# Designing a minibinder against a DUF4783 domain-containing protein

The target was a DUF4783 domain-containing protein from Ignavibacteriota.

Target sequence: MKKVLNKYFFVSLLLFLISYLNIYGEDNRESAQRTFAQIETAFTENKIETIVELIDNTTFISLSNGVVGYFSTDQTVNILKKFLEENKPVQFILSNKKTETRKPFATGSFVYINSGIRKQSKVFVSMYLSGENWIIAQITIN

Starting binder sequence: SLNEEARKILEKAMKELWEEDHDLAMAVLRQMIARAKDWSKENQKGFADMLEKVLEDEDDRAELMAMFDFVVN

Modelled complex:
């Protein structure tokens, strides 16, 4: 009877650990990858409204046009849309990513047209998990 | 010596702020890092050293050190 009880306890613990590891590791990493891809698309297509749920007053922005700081969600969306009107996107790619952390980050490039001239800037994007939702911690475009 | 004294004062102030309000400390550090490209190489190195001392959380340290490297290079 004790032998049978210990066996069931061990199996239950093992199943719990396996389930925990699968959910935790795969969910967060894949979710972060998808969220970075969502950000790439929003900037490339000038559709910042599609990532408004990723932006709040904790989002730090630093743009090559001199805008630096923390703003409200609506202000940040407007600032980014105006920036993309002046710097028309060709491609926004986050190529070098670290996603196995509570605070994923990525570096990449932004190719754009400014006053008829094709230019390129470096970009840095980071985010954090607030409950079940990703929030952009910062966007820096040099 | 002025730069060295200012760095020590900053380090102490940041450690105290970190203990009182983590989110505010992160915000202050991000704003300083955003302006770090214009600093002297000596001040950039001193600031990087301070970041490693102040940032005890491995994830915060990885994020802000990566941001710093991105901004200054």
């Amino acid at each position: 009877m004790k032998k049978v009880l210990n066996k069931y306890f061990f199996v239950s613990l093992l199943l719990f650990l396996i389930s925990y590891l699968n959910i935790y590791g795969e969910d967060n990493r894949e979710s972060a990858q998808r969220t970075f891809a969502q950000i790439e698309t929003a900037f490339t297509e000038n559709k910042i409204e599609t990532i408004v749920e990723l932006i709040d007053n904790t989002t730090f922005i630093s743009l090559s046009n001199g805008v630096v700081g923390y703003f409200s969600t609506d202000q940040t969306v407007n600032i980014l849309k105006k920036f993309l009107e002046e710097n028309k996107p060709v491609q926004f790619i986050l190529s070098n990513k670290k996603t196995e952390t509570r605070k994923p980050f990525a570096t990449g490039s932004f190719v754009y047209i400014n006053s008829g001239i094709r230019k390129q800037s470096k970009v840095f994007v980071s985010m954090y998990l607030s409950g079940e939702n990703w929030i952009i911690a910062q966007i820096t475009i040099n | 010596s002025l730069n060295e004294e200012a760095r020590k004062i900053l380090e102490k102030a940041m450690k105290e702020l970190w203990e009182e309000d983590h989110d505010l400390a992160m915000a202050v550090l991000r704003q300083m890092i955003a302006r770090a490209k214009d600093w002297s190489k000596e001040n950039q190195k001193g600031f990087a050293d301070m970041l490693e001392k102040v940032l005890e959380d491995e994830d915060d340290r990885a994020e802000l050190m990566a941001m710093f490297d991105f901004v200054v290079n």

Every structure and outcome here came from a computer prediction, and none was measured in a laboratory.

## The binder's fourth helix

The first candidate carried Asp59→Glu in helix 4 of the binder, and predicted binding was essentially unchanged. The substitution lengthened an acidic side chain, but neither design settled into a reliable position on the target, so there were no contacts to compare. The starting design remained the current lead.

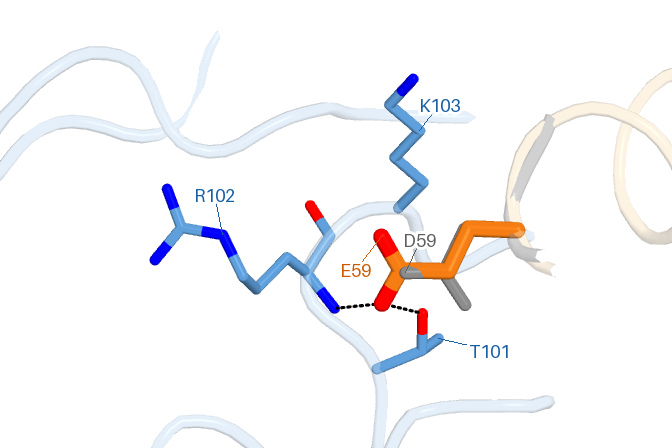
Binder Asp59→Glu near target Thr101, Arg102 and Lys103, with the old side chain in gray, the new one in orange and target residues in blue. These views use one predicted model apiece and draw its polar contacts as dashes; the text goes by what most predictions agree on, which may be fewer bonds.

Phe70→Leu, farther along that helix, also left predicted binding about where it had been. An aromatic ring gave way to a smaller hydrophobic group, the placement stayed uncertain, and the substitution was not kept.

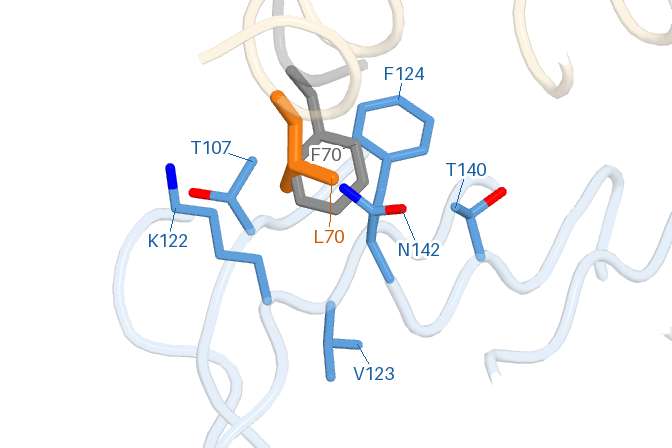
Binder Phe70→Leu, with target residues including Lys122, Phe124 and Thr140.

With Glu63→Asp in the same helix, predicted binding was weaker. The charge was preserved on a shorter side chain, but without a trustworthy pose, no contact could explain the drop.

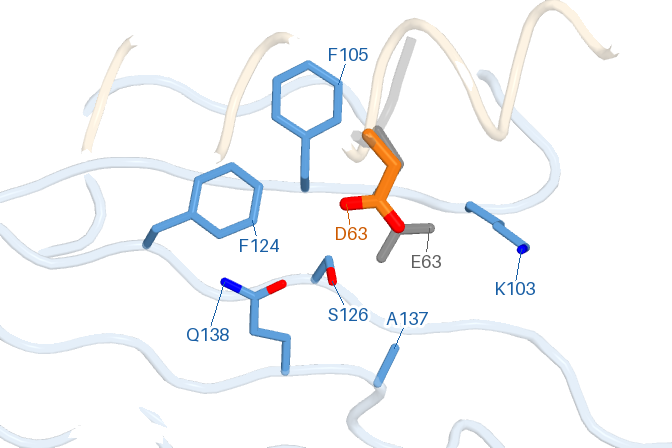
Binder Glu63→Asp, with target residues including Lys103, Phe105 and Ser126.

Met67→Tyr, also in helix 4, made predicted binding far stronger. A defined pose now emerged, with the tyrosine resting against the target's strand residues Phe124, Gln138 and Thr140 and hydrogen bonding to Gln138. A broad, rigid ring probably suited this partly aromatic, partly polar surface better than flexible methionine. This candidate became the current lead.

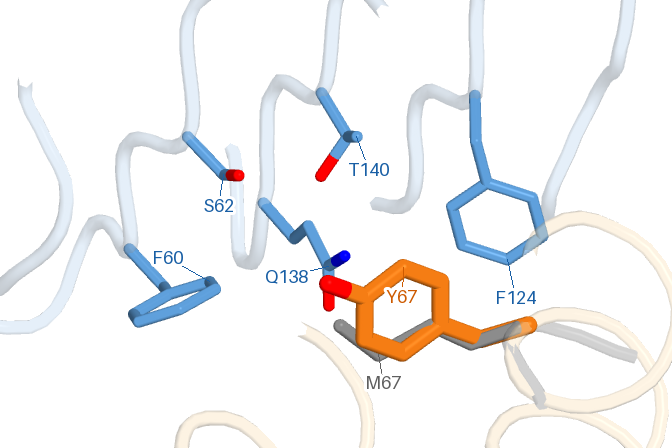
Binder Met67→Tyr, with target Phe60, Ser62, Phe124, Gln138 and Thr140.

## Helices 2 and 4 against the target's strands

The next candidate paired Met26→Ile with Ala27→Met in helix 2, and predicted binding was stronger. Position 26, previously without a steady contact, only grazed target Tyr70 and Lys103. Ala27 had leaned on target Tyr70, whereas Met27 also reached target Thr58 and made a backbone hydrogen bond with that tyrosine.

Elsewhere, binder Arg30 came against target Gln138, Asp59 hydrogen bonded to the backbone of target Arg102, and Glu63 replaced Asp60 in packing against target Lys103. Binder Tyr67 lost its hydrogen bond, which suggested that its ring mattered more. Neither substitution could take sole credit, and both entered the current lead.

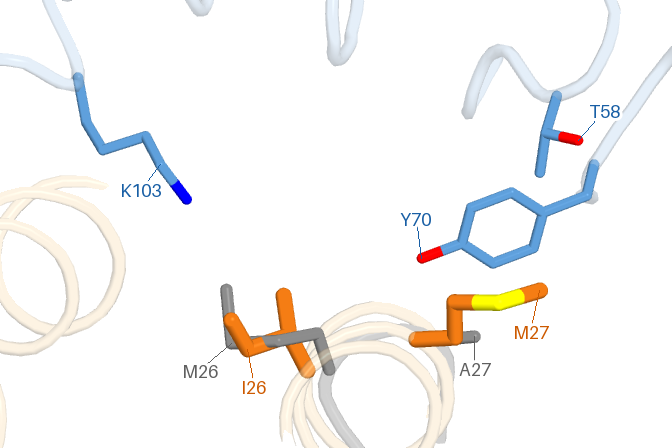
Binder Ala27→Met and Met26→Ile, with target Thr58, Tyr70 and Lys103.

Gln31→Arg in helix 2, Asp57→Glu in a loop and Phe70→Tyr together gave weaker predicted binding. Gln31 had touched target Phe60 and Tyr70, but arginine kept only the latter. Glu57 lost the aspartate's salt bridge to target Arg102 despite carrying the same charge. The binder's new Tyr70 retained most of the phenylalanine's contacts and added hydrogen bonding to the target backbone, but stopped packing on target Asn142. The losses may have outweighed that addition, and the candidate was set aside.

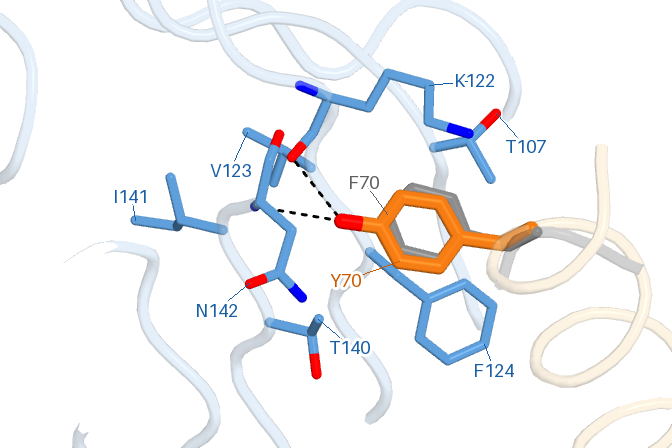
Binder Phe70→Tyr, with target residues including Lys122, Phe124, Thr140 and Asn142.

Arg30→Trp alone, in helix 2, weakened predicted binding. Arginine had lain against target Phe60 and Gln138 while hydrogen bonding to the glutamine. Tryptophan spread farther, to target Tyr70 and Ala137, but gave up that bond. The site seemed to prefer a flexible chain with a polar tip over a larger contact surface, and Arg30 stayed.

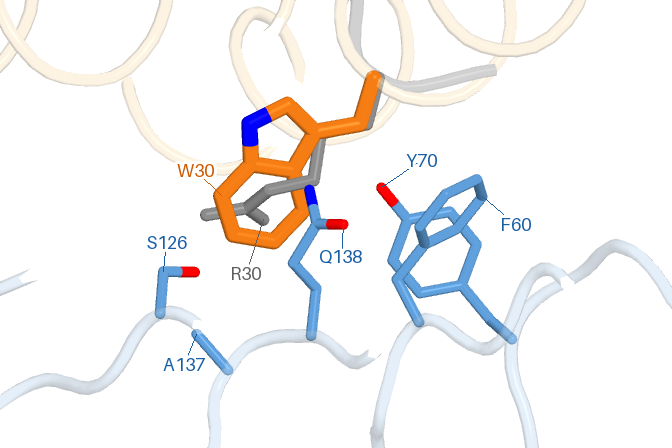
Binder Arg30→Trp, with target residues including Phe60, Tyr70, Ala137 and Gln138.

Predicted binding was far weaker when Arg35→Lys in helix 2 was combined with Phe70→Glu. Position 35 lost only a faint touch on target Val68. Binder Phe70, however, had covered target Lys122, Val123, Phe124, Thr140 and Asn142, with a backbone hydrogen bond to Lys122, and glutamate rested only on target Thr107. Putting a charge in place of this well-packed ring was the likelier cause, though it was not tested alone. Both substitutions were dropped.

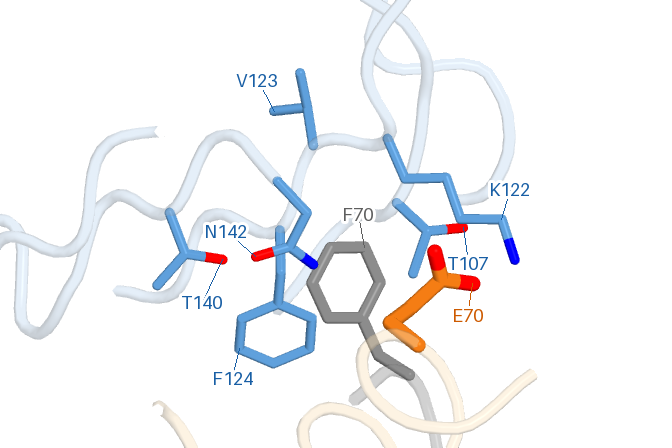
Binder Phe70→Glu, with target residues including Thr107, Lys122, Phe124 and Asn142.

## The target's basic loop and the neighboring strands

Asp59→Tyr, together with Asn73→Glu at the binder's C-terminus, left predicted binding much weaker. In the current lead, Asp59 hydrogen bonded to target Thr101 and the backbone of Arg102, and formed a salt bridge with that arginine. Tyrosine lay against the same loop without any of those bonds. Glu73 turned a glancing contact with target Lys122 into a salt bridge, apparently too little compensation, especially as binder Glu63 and Tyr67 also lost some packing. Neither was kept.

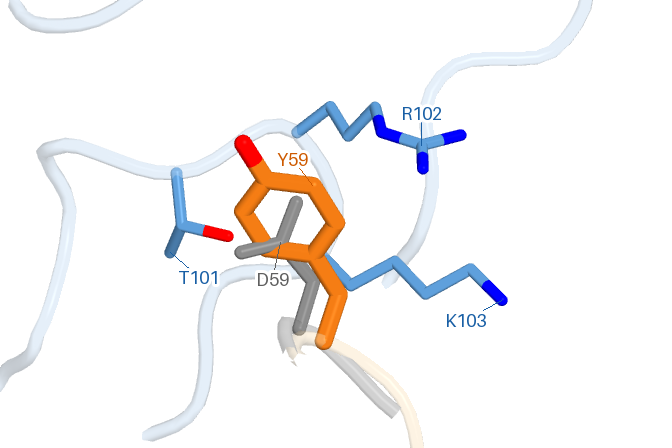
Binder Asp59→Tyr, with target Thr101, Arg102 and Lys103.

For Phe70→Thr on its own, predicted binding was weaker. Threonine touched target Thr107 and Phe124 and made a backbone hydrogen bond with Asn142, but lost the ring's contacts with Lys122, Val123 and Thr140. It was probably too small to cover these strands, so the current lead kept phenylalanine.

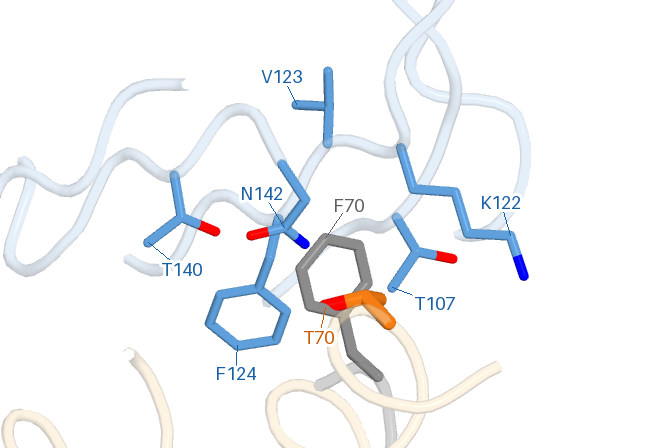
Binder Phe70→Thr, with target residues including Thr107, Lys122, Phe124 and Asn142.

Trp18→Glu in helix 1 and Phe68→Leu in helix 4 made no appreciable difference to predicted binding. Neither position held a steady contact before or after, which may explain why losing these rings was tolerated. Binder Ala66 picked up a contact with target Phe124, but the candidate did not displace the current lead.

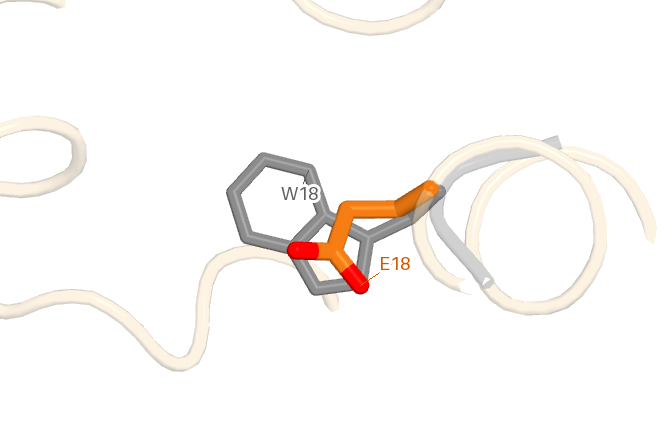
Binder Trp18→Glu, with no target residue near enough to draw.

Asp59→Thr produced weaker predicted binding. Threonine merely rested on target Lys103, without the aspartate's hydrogen bonds or salt bridge. Here a lone substitution supported the idea that this loop favored a carboxylate, for which a hydroxyl was a poor stand-in. The earlier glutamate had been tried before any pose was established and so said little. Asp59 was retained.

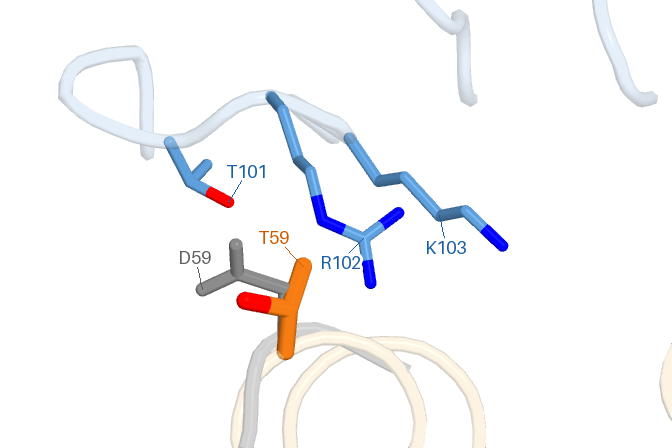
Binder Asp59→Thr, with target Thr101, Arg102 and Lys103.

The candidate with Met27→Phe in helix 2 and Asp60→Trp in helix 4 was predicted to bind far more weakly. Met27 had fitted against target Thr58 and Tyr70, and Asp60 had formed a salt bridge with target Lys103. With both replaced, the binder had no dependable placement. Added bulk or lost charge could have been responsible, and the pair was discarded.

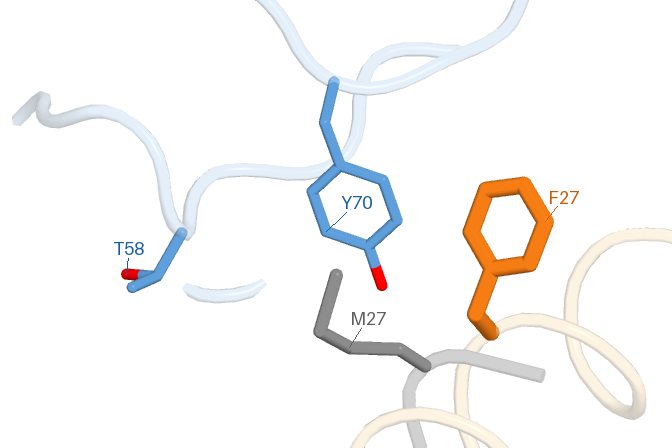
Binder Met27→Phe, with target Thr58 and Tyr70.

Combining Arg30→Tyr, Asp57→His and Glu63→Asp also made predicted binding far weaker. Tyr30 still touched target Phe60 and Gln138 but, like tryptophan, lacked the hydrogen bond. His57 lost the salt bridge to target Arg102. Asp63 kept the glutamate's hydrogen bond to target Ser126 but no longer packed on Lys103, Phe105 or Ser126, plausibly because it was shorter. Binder Asp59 lost its hydrogen bonds to the loop as well. The blame could not be apportioned, and the current lead stood.

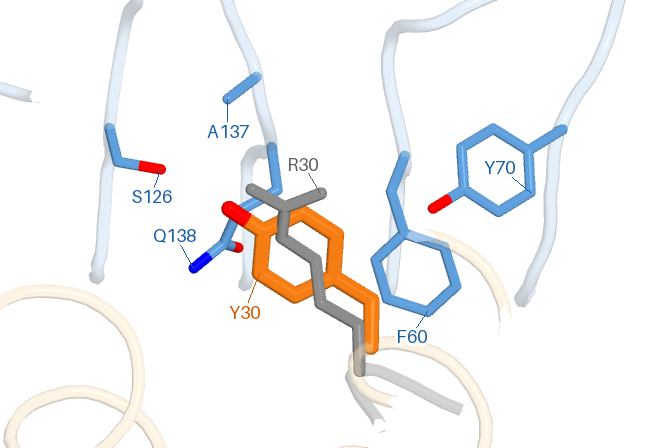
Binder Arg30→Tyr, with target residues including Phe60, Tyr70 and Gln138.

Asp60→Trp, Glu63→Asp and Tyr67→Val, all in helix 4, brought a steep fall in predicted binding. The original residues had supplied the salt bridge to target Lys103, the contacts around Phe105 and Ser126, and a ring against Phe60, Phe124, Gln138 and Thr140. No reliable pose remained. That fitted the earlier importance of binder Tyr67, although the other substitutions had each appeared in weaker candidates too. None was carried forward.

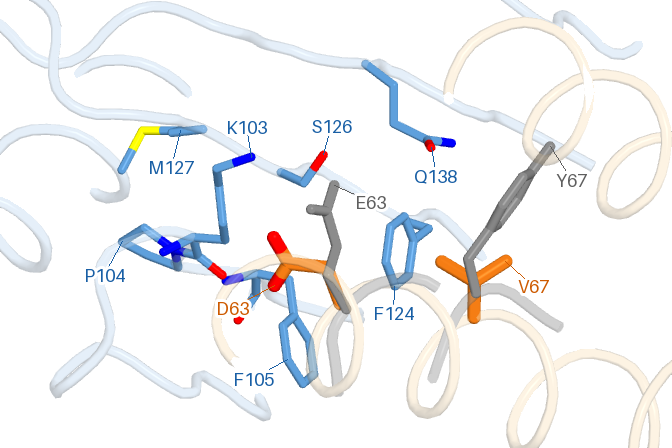
Binder Glu63→Asp and Tyr67→Val, overlaid on the earlier design's pose, with target residues including Lys103, Phe105, Phe124 and Gln138.

## The binder's helical bundle and its target-facing side

With Glu20→Gly in helix 1 and Leu29→Tyr in helix 2, predicted binding was stronger. Neither position touched the target steadily in either form, so the contacts did not explain the gain. An effect on the binder's own shape was possible but unproven. This candidate became the current lead.

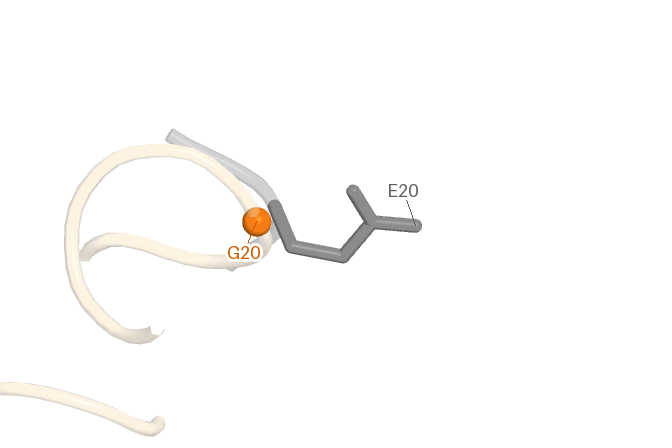
Binder Glu20→Gly, with no target residue within drawing range.

Asn3→Ser near the N-terminus, with Leu24→Gly and Gln31→Leu in helix 2, strengthened predicted binding again. Positions 3 and 24 made no steady target contact before or after. Gln31 by then touched only target Tyr70, while leucine lay against both Tyr70 and Phe60. A hydrophobic side chain plausibly suited these rings better than glutamine or the arginine tried earlier, though its effect was not isolated. Binder Ala66 gained a contact with target Phe124, and Ala34 lost one with target Phe60. All three substitutions joined the current lead.

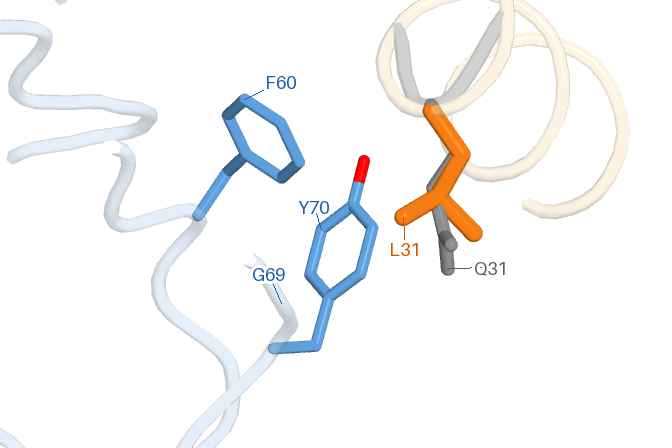
Binder Gln31→Leu, with target Phe60, Gly69 and Tyr70.

Lys12→Arg in helix 1 plus Leu51→Met in helix 3 resulted in weaker predicted binding. Both were conservative substitutions at positions with no steady hold on the target, and the contacts offered no reason for the decline. They were not kept.

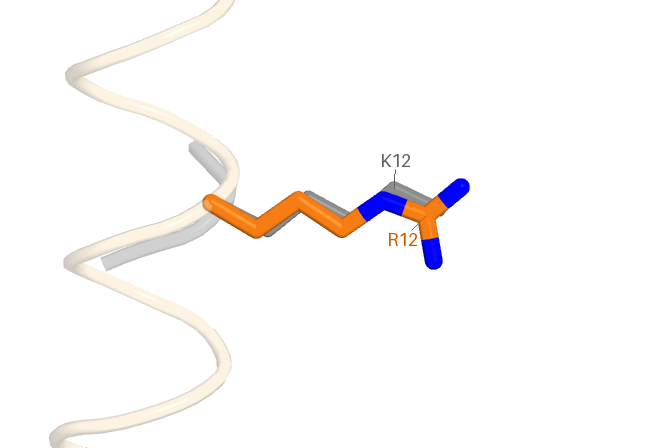
Binder Lys12→Arg, with no target residue close enough to show.

When Asp60→Phe was tried alone, predicted binding was weaker. The ring rested against target Lys103 but could not reproduce the salt bridge, and binder Asp59 stopped packing on target Thr101. As with both candidates carrying tryptophan here, the result suggested that this lysine was better matched by an acid than by an aromatic group. Asp60 stayed.

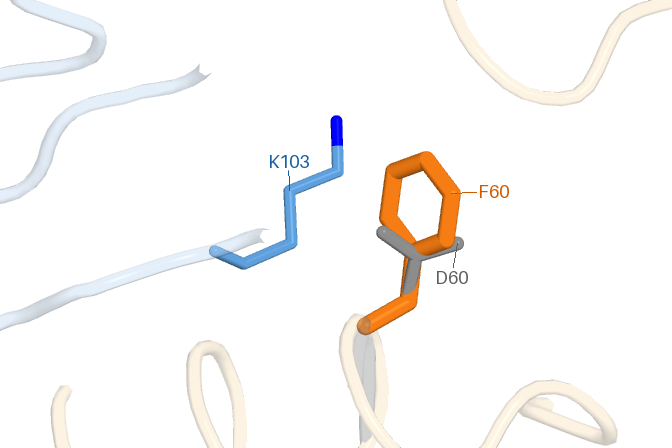
Binder Asp60→Phe, with target Lys103.

## The whole interface

The best design overall carried Asn3→Ser, Glu20→Gly, Leu24→Gly, Met26→Ile, Ala27→Met, Leu29→Tyr, Gln31→Leu and Met67→Tyr. Its predicted binding was far stronger than that of the starting design, and its interface was modelled with confidence.

Final binder sequence: SLSEEARKILEKAMKELWEGDHDGAIMVYRLMIARAKDWSKENQKGFADMLEKVLEDEDDRAELMAYFDFVVN

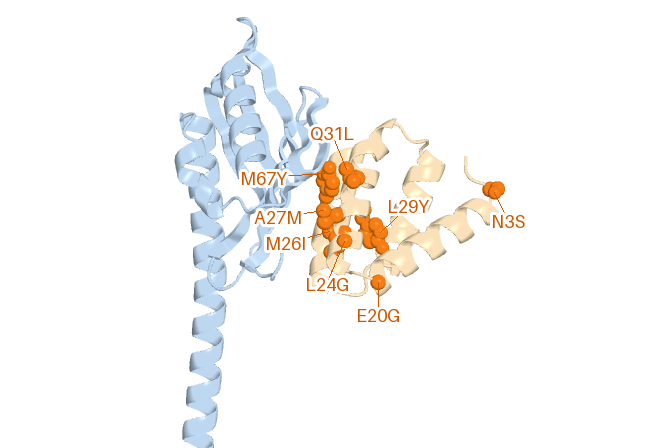
The final complex, with the target in pale blue, the binder in pale orange and side chains that differ from the start as orange spheres.

On the target's strands, the predictions favored aromatic rings from helix 4: binder Tyr67 against target Phe60, Phe124, Gln138 and Thr140, and binder Phe70 across Lys122, Val123, Phe124, Thr140 and Asn142. Small Ala66 sat against target Phe105 and Phe124. From helix 2, the favored designs placed hydrophobic Met27 on target Tyr70 and Leu31 on target Phe60 and Tyr70, though both arrived with other substitutions. Binder Arg30 combined packing with a hydrogen bond to target Gln138.

At the target's basic loop, the predictions favored acids: binder Asp57 and Asp59 for Arg102, and Asp60 for Lys103. At binder position 63 they preferred glutamate, long enough to lie along target Lys103 and Phe105 while hydrogen bonding to Ser126.

The changes to avoid, by these predictions, were removing those acids, shortening Glu63, putting a ring at position 30, and replacing the rings at 67 and 70 with small or charged side chains. Bulk paid off where it covered the target's strands, and was disfavored where it displaced a salt bridge or a well-placed hydrogen bond.